# A nanobody against a *Tessaracoccus antarcticus* monooxygenase

The surface that this nanobody covered on its target, the antibiotic biosynthesis monooxygenase of *Tessaracoccus antarcticus*, consisted of two helical segments, the loop between them and a neighbouring strand. No binder here was made or tested; all structures and binding effects were predicted.

Target sequence: MDHMGQRIMGVVTAHVAPEREEEFLAGIREILAGEKPDGFLRYEVLRGRDGLWLIHSVWRDREAMSALRAQGKTPAALMLLDRVGATHSHDLFTIEVST

Starting nanobody: QVQLVESGGGLVQAGGSLRLSCAASGRTFIIYTMGWFRQAPGKEREIVGAIASGSDITYYADSVRGRVTISRDYAQNTVYLQMNSLKPEDTAVYYCAASNRSGPELLPREGNYRYWGQGTQVTVSS

Computed backbone of the complex, before any changes:
Amino acid sequence: MDHMGQRIMGVVTAHVAPEREEEFLAGIREILAGEKPDGFLRYEVLRGRDGLWLIHSVWRDREAMSALRAQGKTPAALMLLDRVGATHSHDLFTIEVST
Amino acid sequence: QVQLVESGGGLVQAGGSLRLSCAASGRTFIIYTMGWFRQAPGKEREIVGAIASGSDITYYADSVRGRVTISRDYAQNTVYLQMNSLKPEDTAVYYCAASNRSGPELLPREGNYRYWGQGTQVTVSS
């Protein structure tokens, strides 16, 4: 029997120029210090090679994610990526299995 | 994957207003950057404006700046193009387009957009 089944992971893949990475990280820390949207569960920011970054966000369900946008609220991390001029892509996944 | 259907096109007098709608279907509308493009007879398709995923930052082509507004309704999975002070040169087929990619240089680029509607005709008469 599925016990949670409906949590969603947003995966943002981004390329941040080396000279903008300090600004990016400072902005991320500011976001993490602030209040989180309803239905948001957790966040991971992963540094890769050659300017690659991943941002994983986990949400209670798809409805919580949609409700944020329906309230006119903008995900702060995506605004930050646009501010530092990063090219990024966004994909959504249903979390099928987790611990 | 997303399907896009434009509506709201028609005949309007110069100086008038028209609101185009783009209904999106699919499970991931909330991640898409949305664009409006147009193609007049004998001309290449051109950007009208775009609205970034997430941030909802907008871009408008110079030819329409100040006369158009893009907005989106996440609850209804719909993007709108409000056009005011219409001119005969705005006559074109208008297309809605979507991409899961974003970035300052990508918003106006036709090649960024993977999904396209079939278009809706706007005709502005003198």
């Amino acid at each position: 029997m599925d016990h949670m089944g409906q949590r969603i992971m947003g995966v943002v893949t981004a390329h941040v120029a080396p000279e903008r990475e300090e600004e990016f990280l400072a902005g991320i820390r500011e976001i993490l210090a602030g209040e989180k949207p309803d239905g948001f569960l957790r966040y991971e920011v992963l540094r890769g090679r050659d300017g690659l970054w991943l941002i994983h966000s986990v949400w209670r369900d798809r409805e919580a994610m949609s409700a944020l946008r329906a309230q006119g609220k903008t995900p702060a991390a995506l605004m930050l990526l646009d501010r530092v001029g990063a090219t990024h892509s966004h994909d959504l996944f249903t979390i099928e299995v987790s611990t | 994957q997303v399907q896009l259907v434009e509506s709201g096109g028609g005949l309007v007098q110069a100086g008038g207003s028209l609101r185009l709608s783009c209904a999106a279907s699919g499970r991931t509308f909330i991640i898409y950057t949305m664009g409006w493009f147009r193609q007049a007879p004998g001309k290449e398709r051109e950007i009208v404006g775009a609205i970034a995923s997430g941030s909802d930052i907008t871009y408008y082509a110079d030819s329409v700046r100040g006369r158009v507004t893009i907005s989106r309704d996440y609850a209804q999975n719909t993007v709108y193009l409000q056009m005011n002070s219409l001119k005969p040169e705005d006559t074109a087929v208008y297309y809605c387009a979507a991409s899961n990619r974003s970035g300052p240089e990508l918003l106006p680029r036709e090649g960024n957009y993977r999904y396209w509607g079939q278009g809706t005709q706007v005709t502005v008469s003198s």

Numbering is sequential along each chain, not by an antibody scheme. Of the binder's three recognition loops, CDR1 lay against target Met65, Arg69 and Leu92, CDR2 met Met79 and Asp82, and CDR3 paired with the strand at His88 and His90. Each trial swapped binder residues in the best design so far.

## The CDR3 strand pairing and its neighbours

Trial 1 swapped Ser53 to His, Ser102 to Asn and Pro104 to Tyr. Ser53 had grazed target His88, Ser102 had packed against it and paired with its backbone, and Pro104 had rested on target Gly85. The variant was predicted to bind far less tightly than the starting design. No reliable pose emerged; three larger side chains may have crowded the interface.

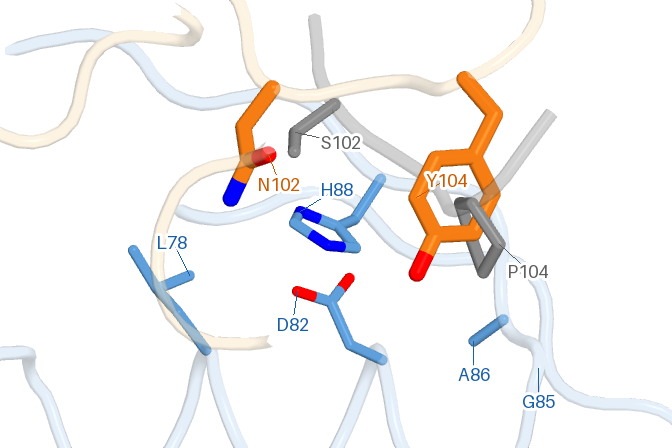
Ser102 to Asn and Pro104 to Tyr near target Gly85 and His88, with old side chains gray, new ones orange and target residues blue. Throughout, dashed lines are the polar contacts of just the one model drawn; a bond that most other predictions lack is treated as absent in the text.

Trial 2 swapped only Ser102 to Asp, at the backbone pairing with target His88. Per the model, this probably impaired recognition. The pose was uncertain, but the site may have lacked room for more than serine, and nearby target Asp82 may have repelled the carboxylate.

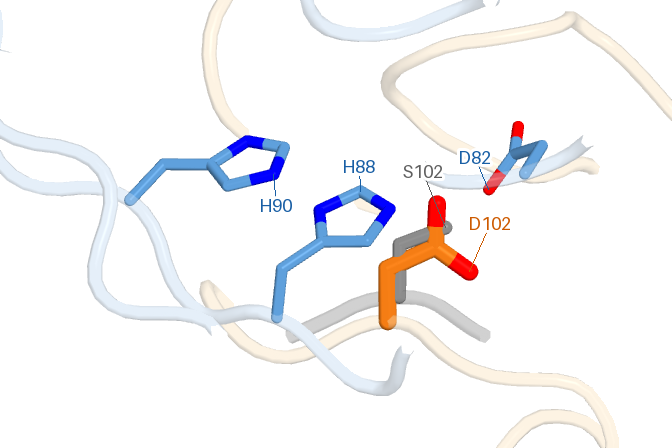
Ser102 to Asp, with target Asp82, His88 and His90.

Trial 3 swapped Gly54 to Arg in CDR2, where glycine had lightly brushed target Arg69, Thr74, Pro75 and Leu78. Predicted binding strength seemed far lower than at the start. The model found no convincing placement, perhaps because arginine could not fit so enclosed a space.

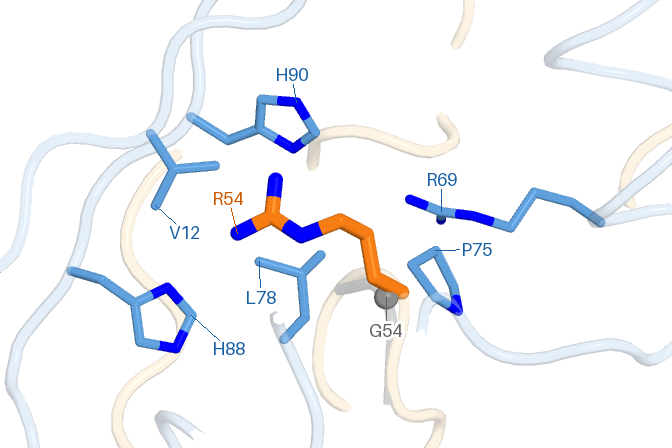
Gly54 to Arg, laid onto the earlier pose, with target Arg69, Pro75 and Leu78.

Trial 4 swapped Ile31 to Val, Gly103 to Asn and Leu106 to Ser. Ile31 had packed against target His90 and Leu92, Gly103 had skimmed target Ala86, and Leu106 had covered target Thr87. The modelled complex held together far less tightly and had no dependable geometry. Loss of nonpolar surface was one possible cause, though no swap could be singled out.

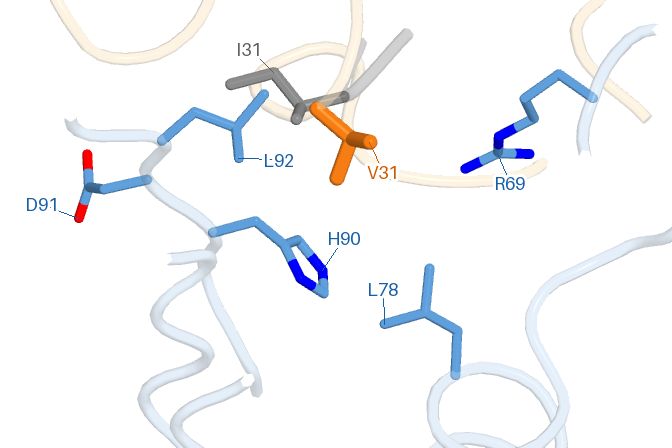
Ile31 to Val, with target His90 and Leu92.

Trial 5 swapped Ile31 to Lys, Gly54 to Thr and Asn100 to Ser. Ile31 had touched target His90 and Leu92, Gly54 had bordered the target loop, and Asn100 had hydrogen-bonded to the backbone of target His90. Per the model, recognition probably suffered greatly. Without a trustworthy pose, a buried charge, crowding and a lost hydrogen bond all remained possible explanations.

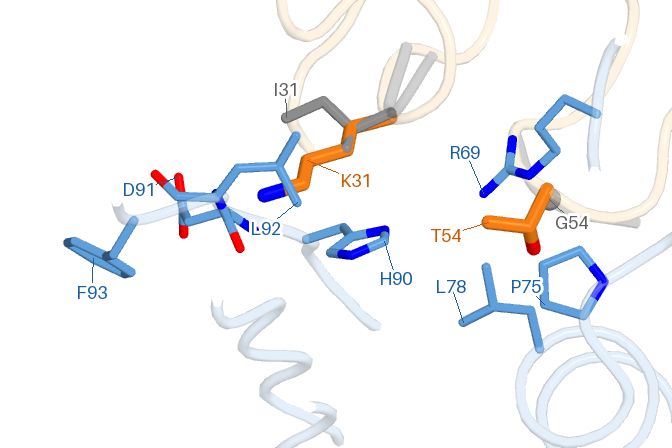
Gly54 to Thr and Ile31 to Lys, laid onto the earlier pose, with target Arg69, Leu78, His90 and Leu92.

Trial 6 swapped Glu110 to Arg, at a CDR3 position with no lasting target contact. Computed binding strength seemed level with the start. Arginine found no partner either, which likely explained why the charge reversal mattered so little. The swap was not kept.

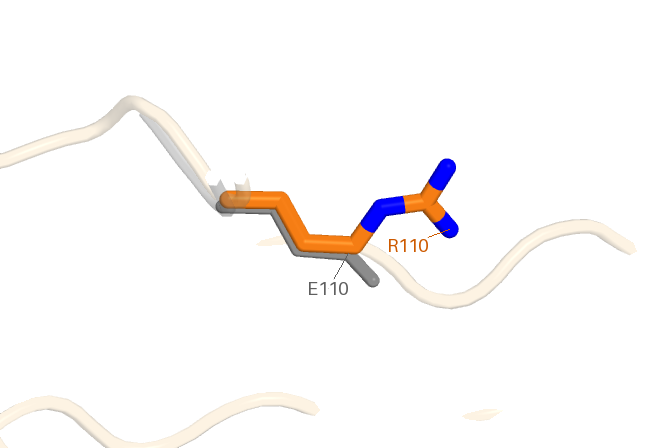
Glu110 to Arg, with no target residue near enough to draw.

Trial 7 swapped Arg27 to Lys, Arg101 to Ser and Pro104 to Val. Arg27 had made a backbone hydrogen bond to target Arg62, Arg101 had grazed target His88 and Ser89, and Pro104 had lain on target Gly85. The predicted complex was far weaker, with no settled pose. Removing proline may have loosened CDR3, but its effect was not isolated. The starting design remained the best so far.

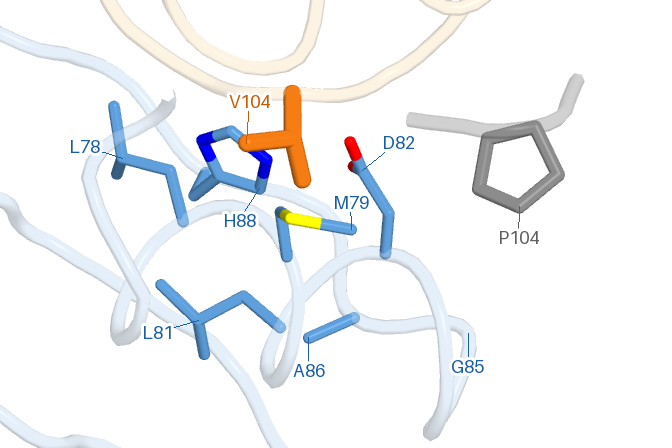
Pro104 to Val, laid onto the earlier pose, with target Asp82, Gly85 and Ala86.

## CDR1 and the Arg62 to Arg69 face of the target

Trial 8 swapped Ile30 to Val. Isoleucine had packed against target Met65 and Leu92, with a backbone hydrogen bond to Arg69. Per the model, recognition probably stayed intact. Valine instead leaned on target Arg69, and binder Thr28 lost its contact with target Leu92. The contacts did not explain why these losses cost so little, and the swap was dropped.

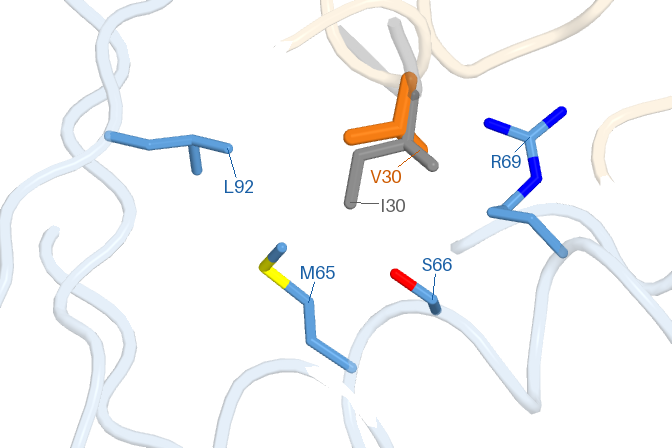
Ile30 to Val, with target Met65, Arg69 and Leu92.

Trial 9 swapped Arg27 to Asn. The arginine had bonded through its backbone to target Arg62, with the two positive charges close together. Predicted binding strength seemed higher than for the best design so far. Asparagine made no steady contact, and binder Thr28 again left target Leu92, so relief of charge repulsion was the likely benefit. Lysine in trial 7 had retained that charge. Asn27 was carried forward.

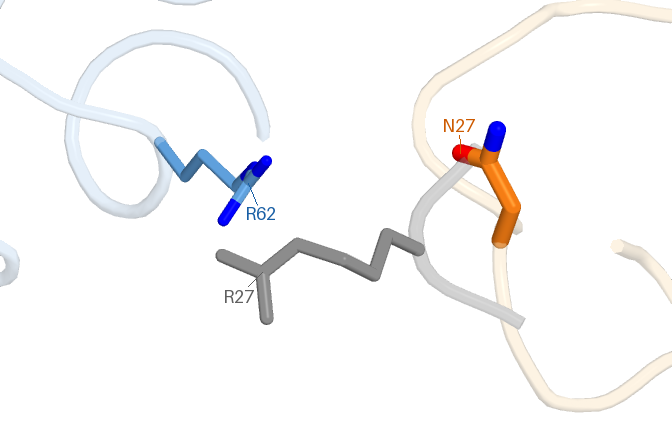
Arg27 to Asn, with target Arg62.

## CDR3 at target His90 and Asp91

Trial 10 swapped Asn100 to Arg. Asparagine had paired backbone to backbone with target His90, while its side chain bonded to that backbone and to target Asp91. The variant was predicted to bind less tightly than the best design so far. Arginine kept the pairing and formed a salt bridge with Asp91, but lost the side-chain bond to His90. The added charge apparently could not replace a short, well-placed amide.

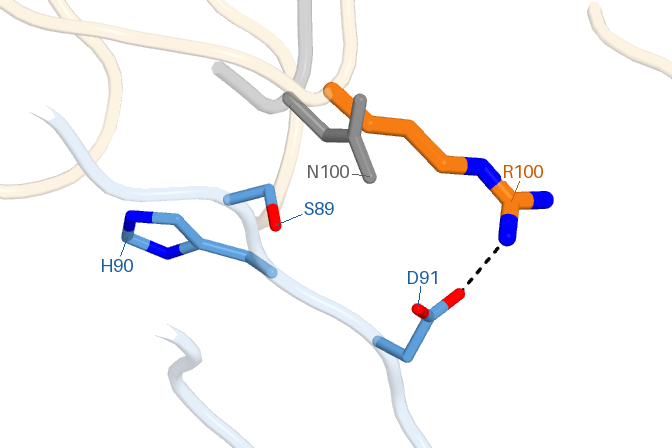
Asn100 to Arg, with target Ser89, His90 and Asp91.

Trial 11 swapped the same Asn100 to Tyr. Per the model, this probably impaired recognition severely. Tyrosine retained only the backbone pairing, although binder Asn27 gained contacts with target Arg62, and binder Ile31 with target Asp91. Both replacements suggested that asparagine's side-chain hydrogen bonding mattered, and Asn100 stayed.

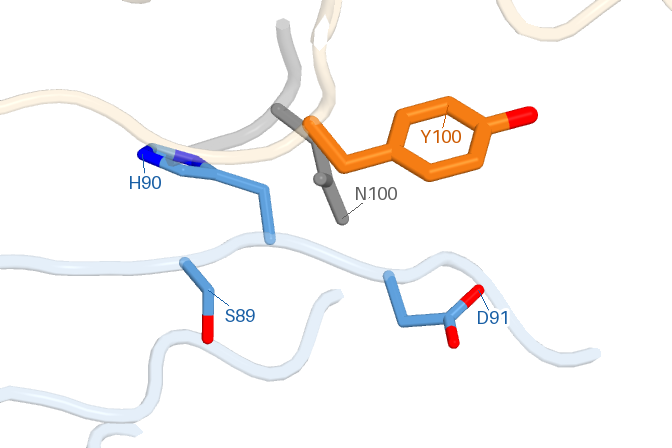
Asn100 to Tyr, with target Ser89, His90 and Asp91.

## The loops across the helices and strand

Trial 12 swapped Ile30 to Phe, Ile57 to Arg and Pro108 to Ser. In the best design so far, Ile30 had touched target Asp91 and Leu92 and bonded through its backbone to Arg69. Ile57 had lain against target Asp82, and Pro108 had lacked a steady partner. Computed binding strength seemed higher, and all three swaps were kept.

Phe30 spread over target Met65, Ser66, Arg69 and Leu92, and Arg57 formed a salt bridge with target Asp82. Binder Asp56 gained a salt bridge with target Arg69, while binder Asn27 and Thr28 settled against target Arg62 and Leu92, respectively. Broader packing and complementary charge plausibly helped, but the credit could not be divided.

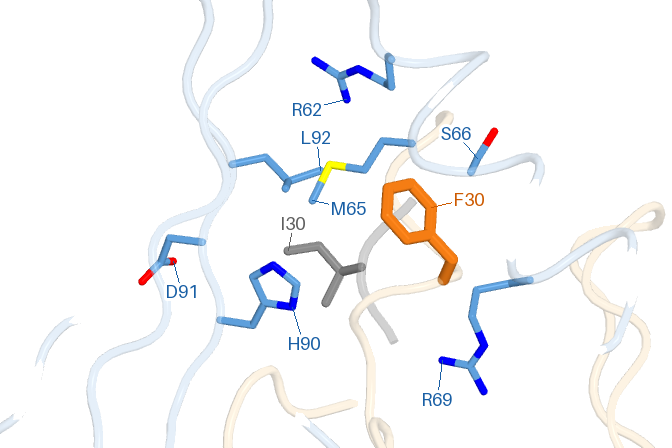
Ile30 to Phe, with target Met65, Ser66, Arg69 and Leu92.

Trial 13 swapped Asn27 to Arg, Phe30 to Asp and Thr33 to Ser. Asn27 had touched target Arg62, Phe30 had covered the patch around target Met65 and Leu92, and Thr33 had made no lasting contact. The modelled complex was far weaker than that of the best design so far. Arg27 regained its backbone bond to target Arg62, and Asp30 formed a salt bridge with that residue and touched target Arg69. However, the aromatic packing disappeared, as did the bridge from binder Arg57 to target Asp82. These losses probably outweighed the gains.

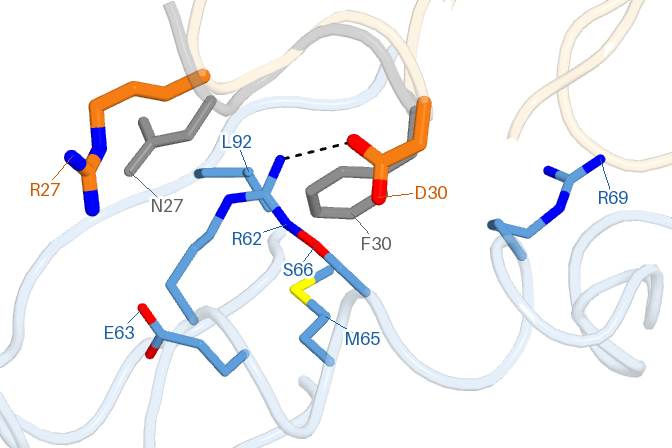
Phe30 to Asp and Asn27 to Arg, with target Arg62, Met65 and Arg69.

Trial 14 swapped Asp56 to Ala, Arg101 to Ala and Gly103 to Leu. Asp56 had bridged to target Arg69, Arg101 had rested on target Ser89, and Gly103 had brushed target Ala86 and Thr87. Per the model, recognition probably fell sharply, and the swaps were discarded. No reliable pose was available to distinguish lost contacts from crowding by leucine.

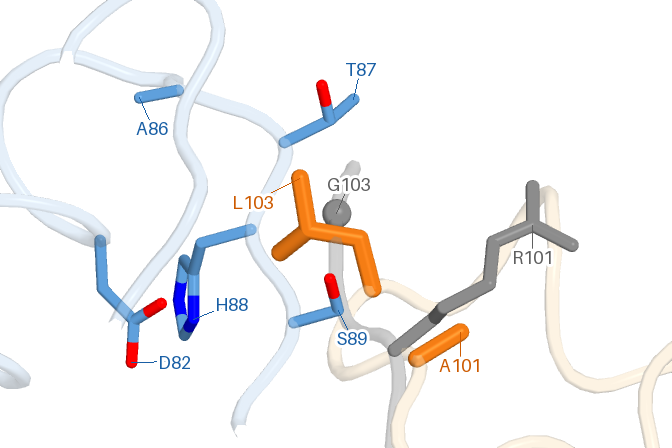
Gly103 to Leu and Arg101 to Ala, with target Ala86, Thr87 and Ser89.

Trial 15 swapped only Asp56 to Gly, at the salt bridge with target Arg69. Predicted binding strength seemed higher than for the best design so far, and the swap was kept. Glycine had no steady partner, but the binder shifted. Its Thr28 gained a backbone hydrogen bond to target Arg69, and its Phe29 met target Met65 and His90. Binder Asn27, Thr28 and Phe30 left target Arg62, Leu92 and Met65, respectively. Glycine's backbone freedom, which alanine lacks, may have allowed a better overall fit.

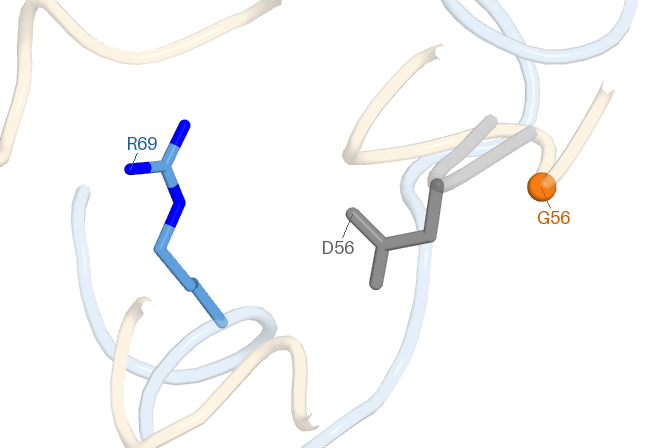
Asp56 to Gly, with target Arg69.

Trial 16 swapped Arg101 to Tyr, where arginine had lain against target Ser89. The variant was predicted to bind far less tightly than the best design so far and gave no credible pose. Serine and alanine here had also accompanied large losses, albeit alongside other swaps, suggesting that arginine's long, flexible, charged side chain suited the site.

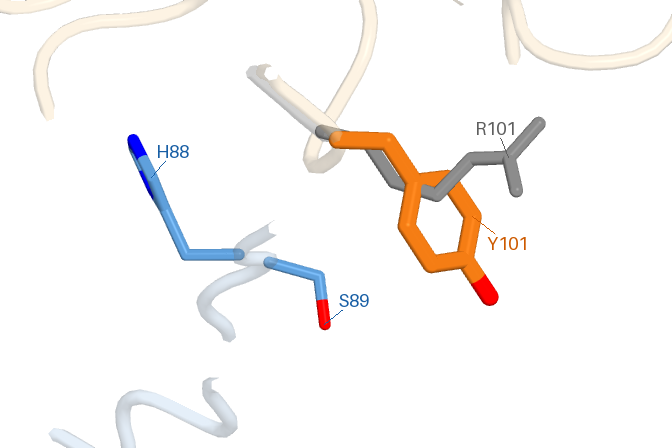
Arg101 to Tyr, with target His88 and Ser89.

## The whole interface

The best design overall came from trial 15 and was predicted to bind far better than the start, with moderate confidence in its modelled interface. It carried Arg27 to Asn, Ile30 to Phe, Asp56 to Gly, Ile57 to Arg and Pro108 to Ser.

Final nanobody: QVQLVESGGGLVQAGGSLRLSCAASGNTFFIYTMGWFRQAPGKEREIVGAIASGSGRTYYADSVRGRVTISRDYAQNTVYLQMNSLKPEDTAVYYCAASNRSGPELLSREGNYRYWGQGTQVTVSS

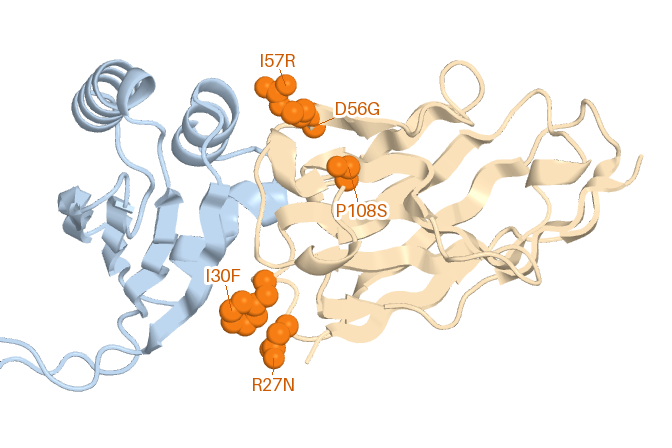
The final complex, with the target pale blue, the binder pale orange and side chains that differ from the start as orange spheres.

Along the target strand, the predictions favored the original CDR3 contacts: binder Asn100 and a small Ser102 paired with target His90 and His88, while binder Arg101, Pro104 and Leu106 rested on target Ser89, Gly85 and Thr87. In CDR1, they favored a neutral residue at 27 and aromatic side chains at 29, 30 and 32, which together covered target Met65, Leu78 and His90 through Leu92. In CDR2, they favored glycines at 54 and 56, with a hydrogen-bonding Ser55 and a positive Arg57 facing target Asp82.

The predictions argued against bulk at binder position 54, acid at 102 and replacement of Asn100 or Arg101. They also disfavored positive charge beside target Arg62 and, less certainly because those swaps came in groups, acid at binder position 30 or changes to Ile31, Gly103 and Pro104.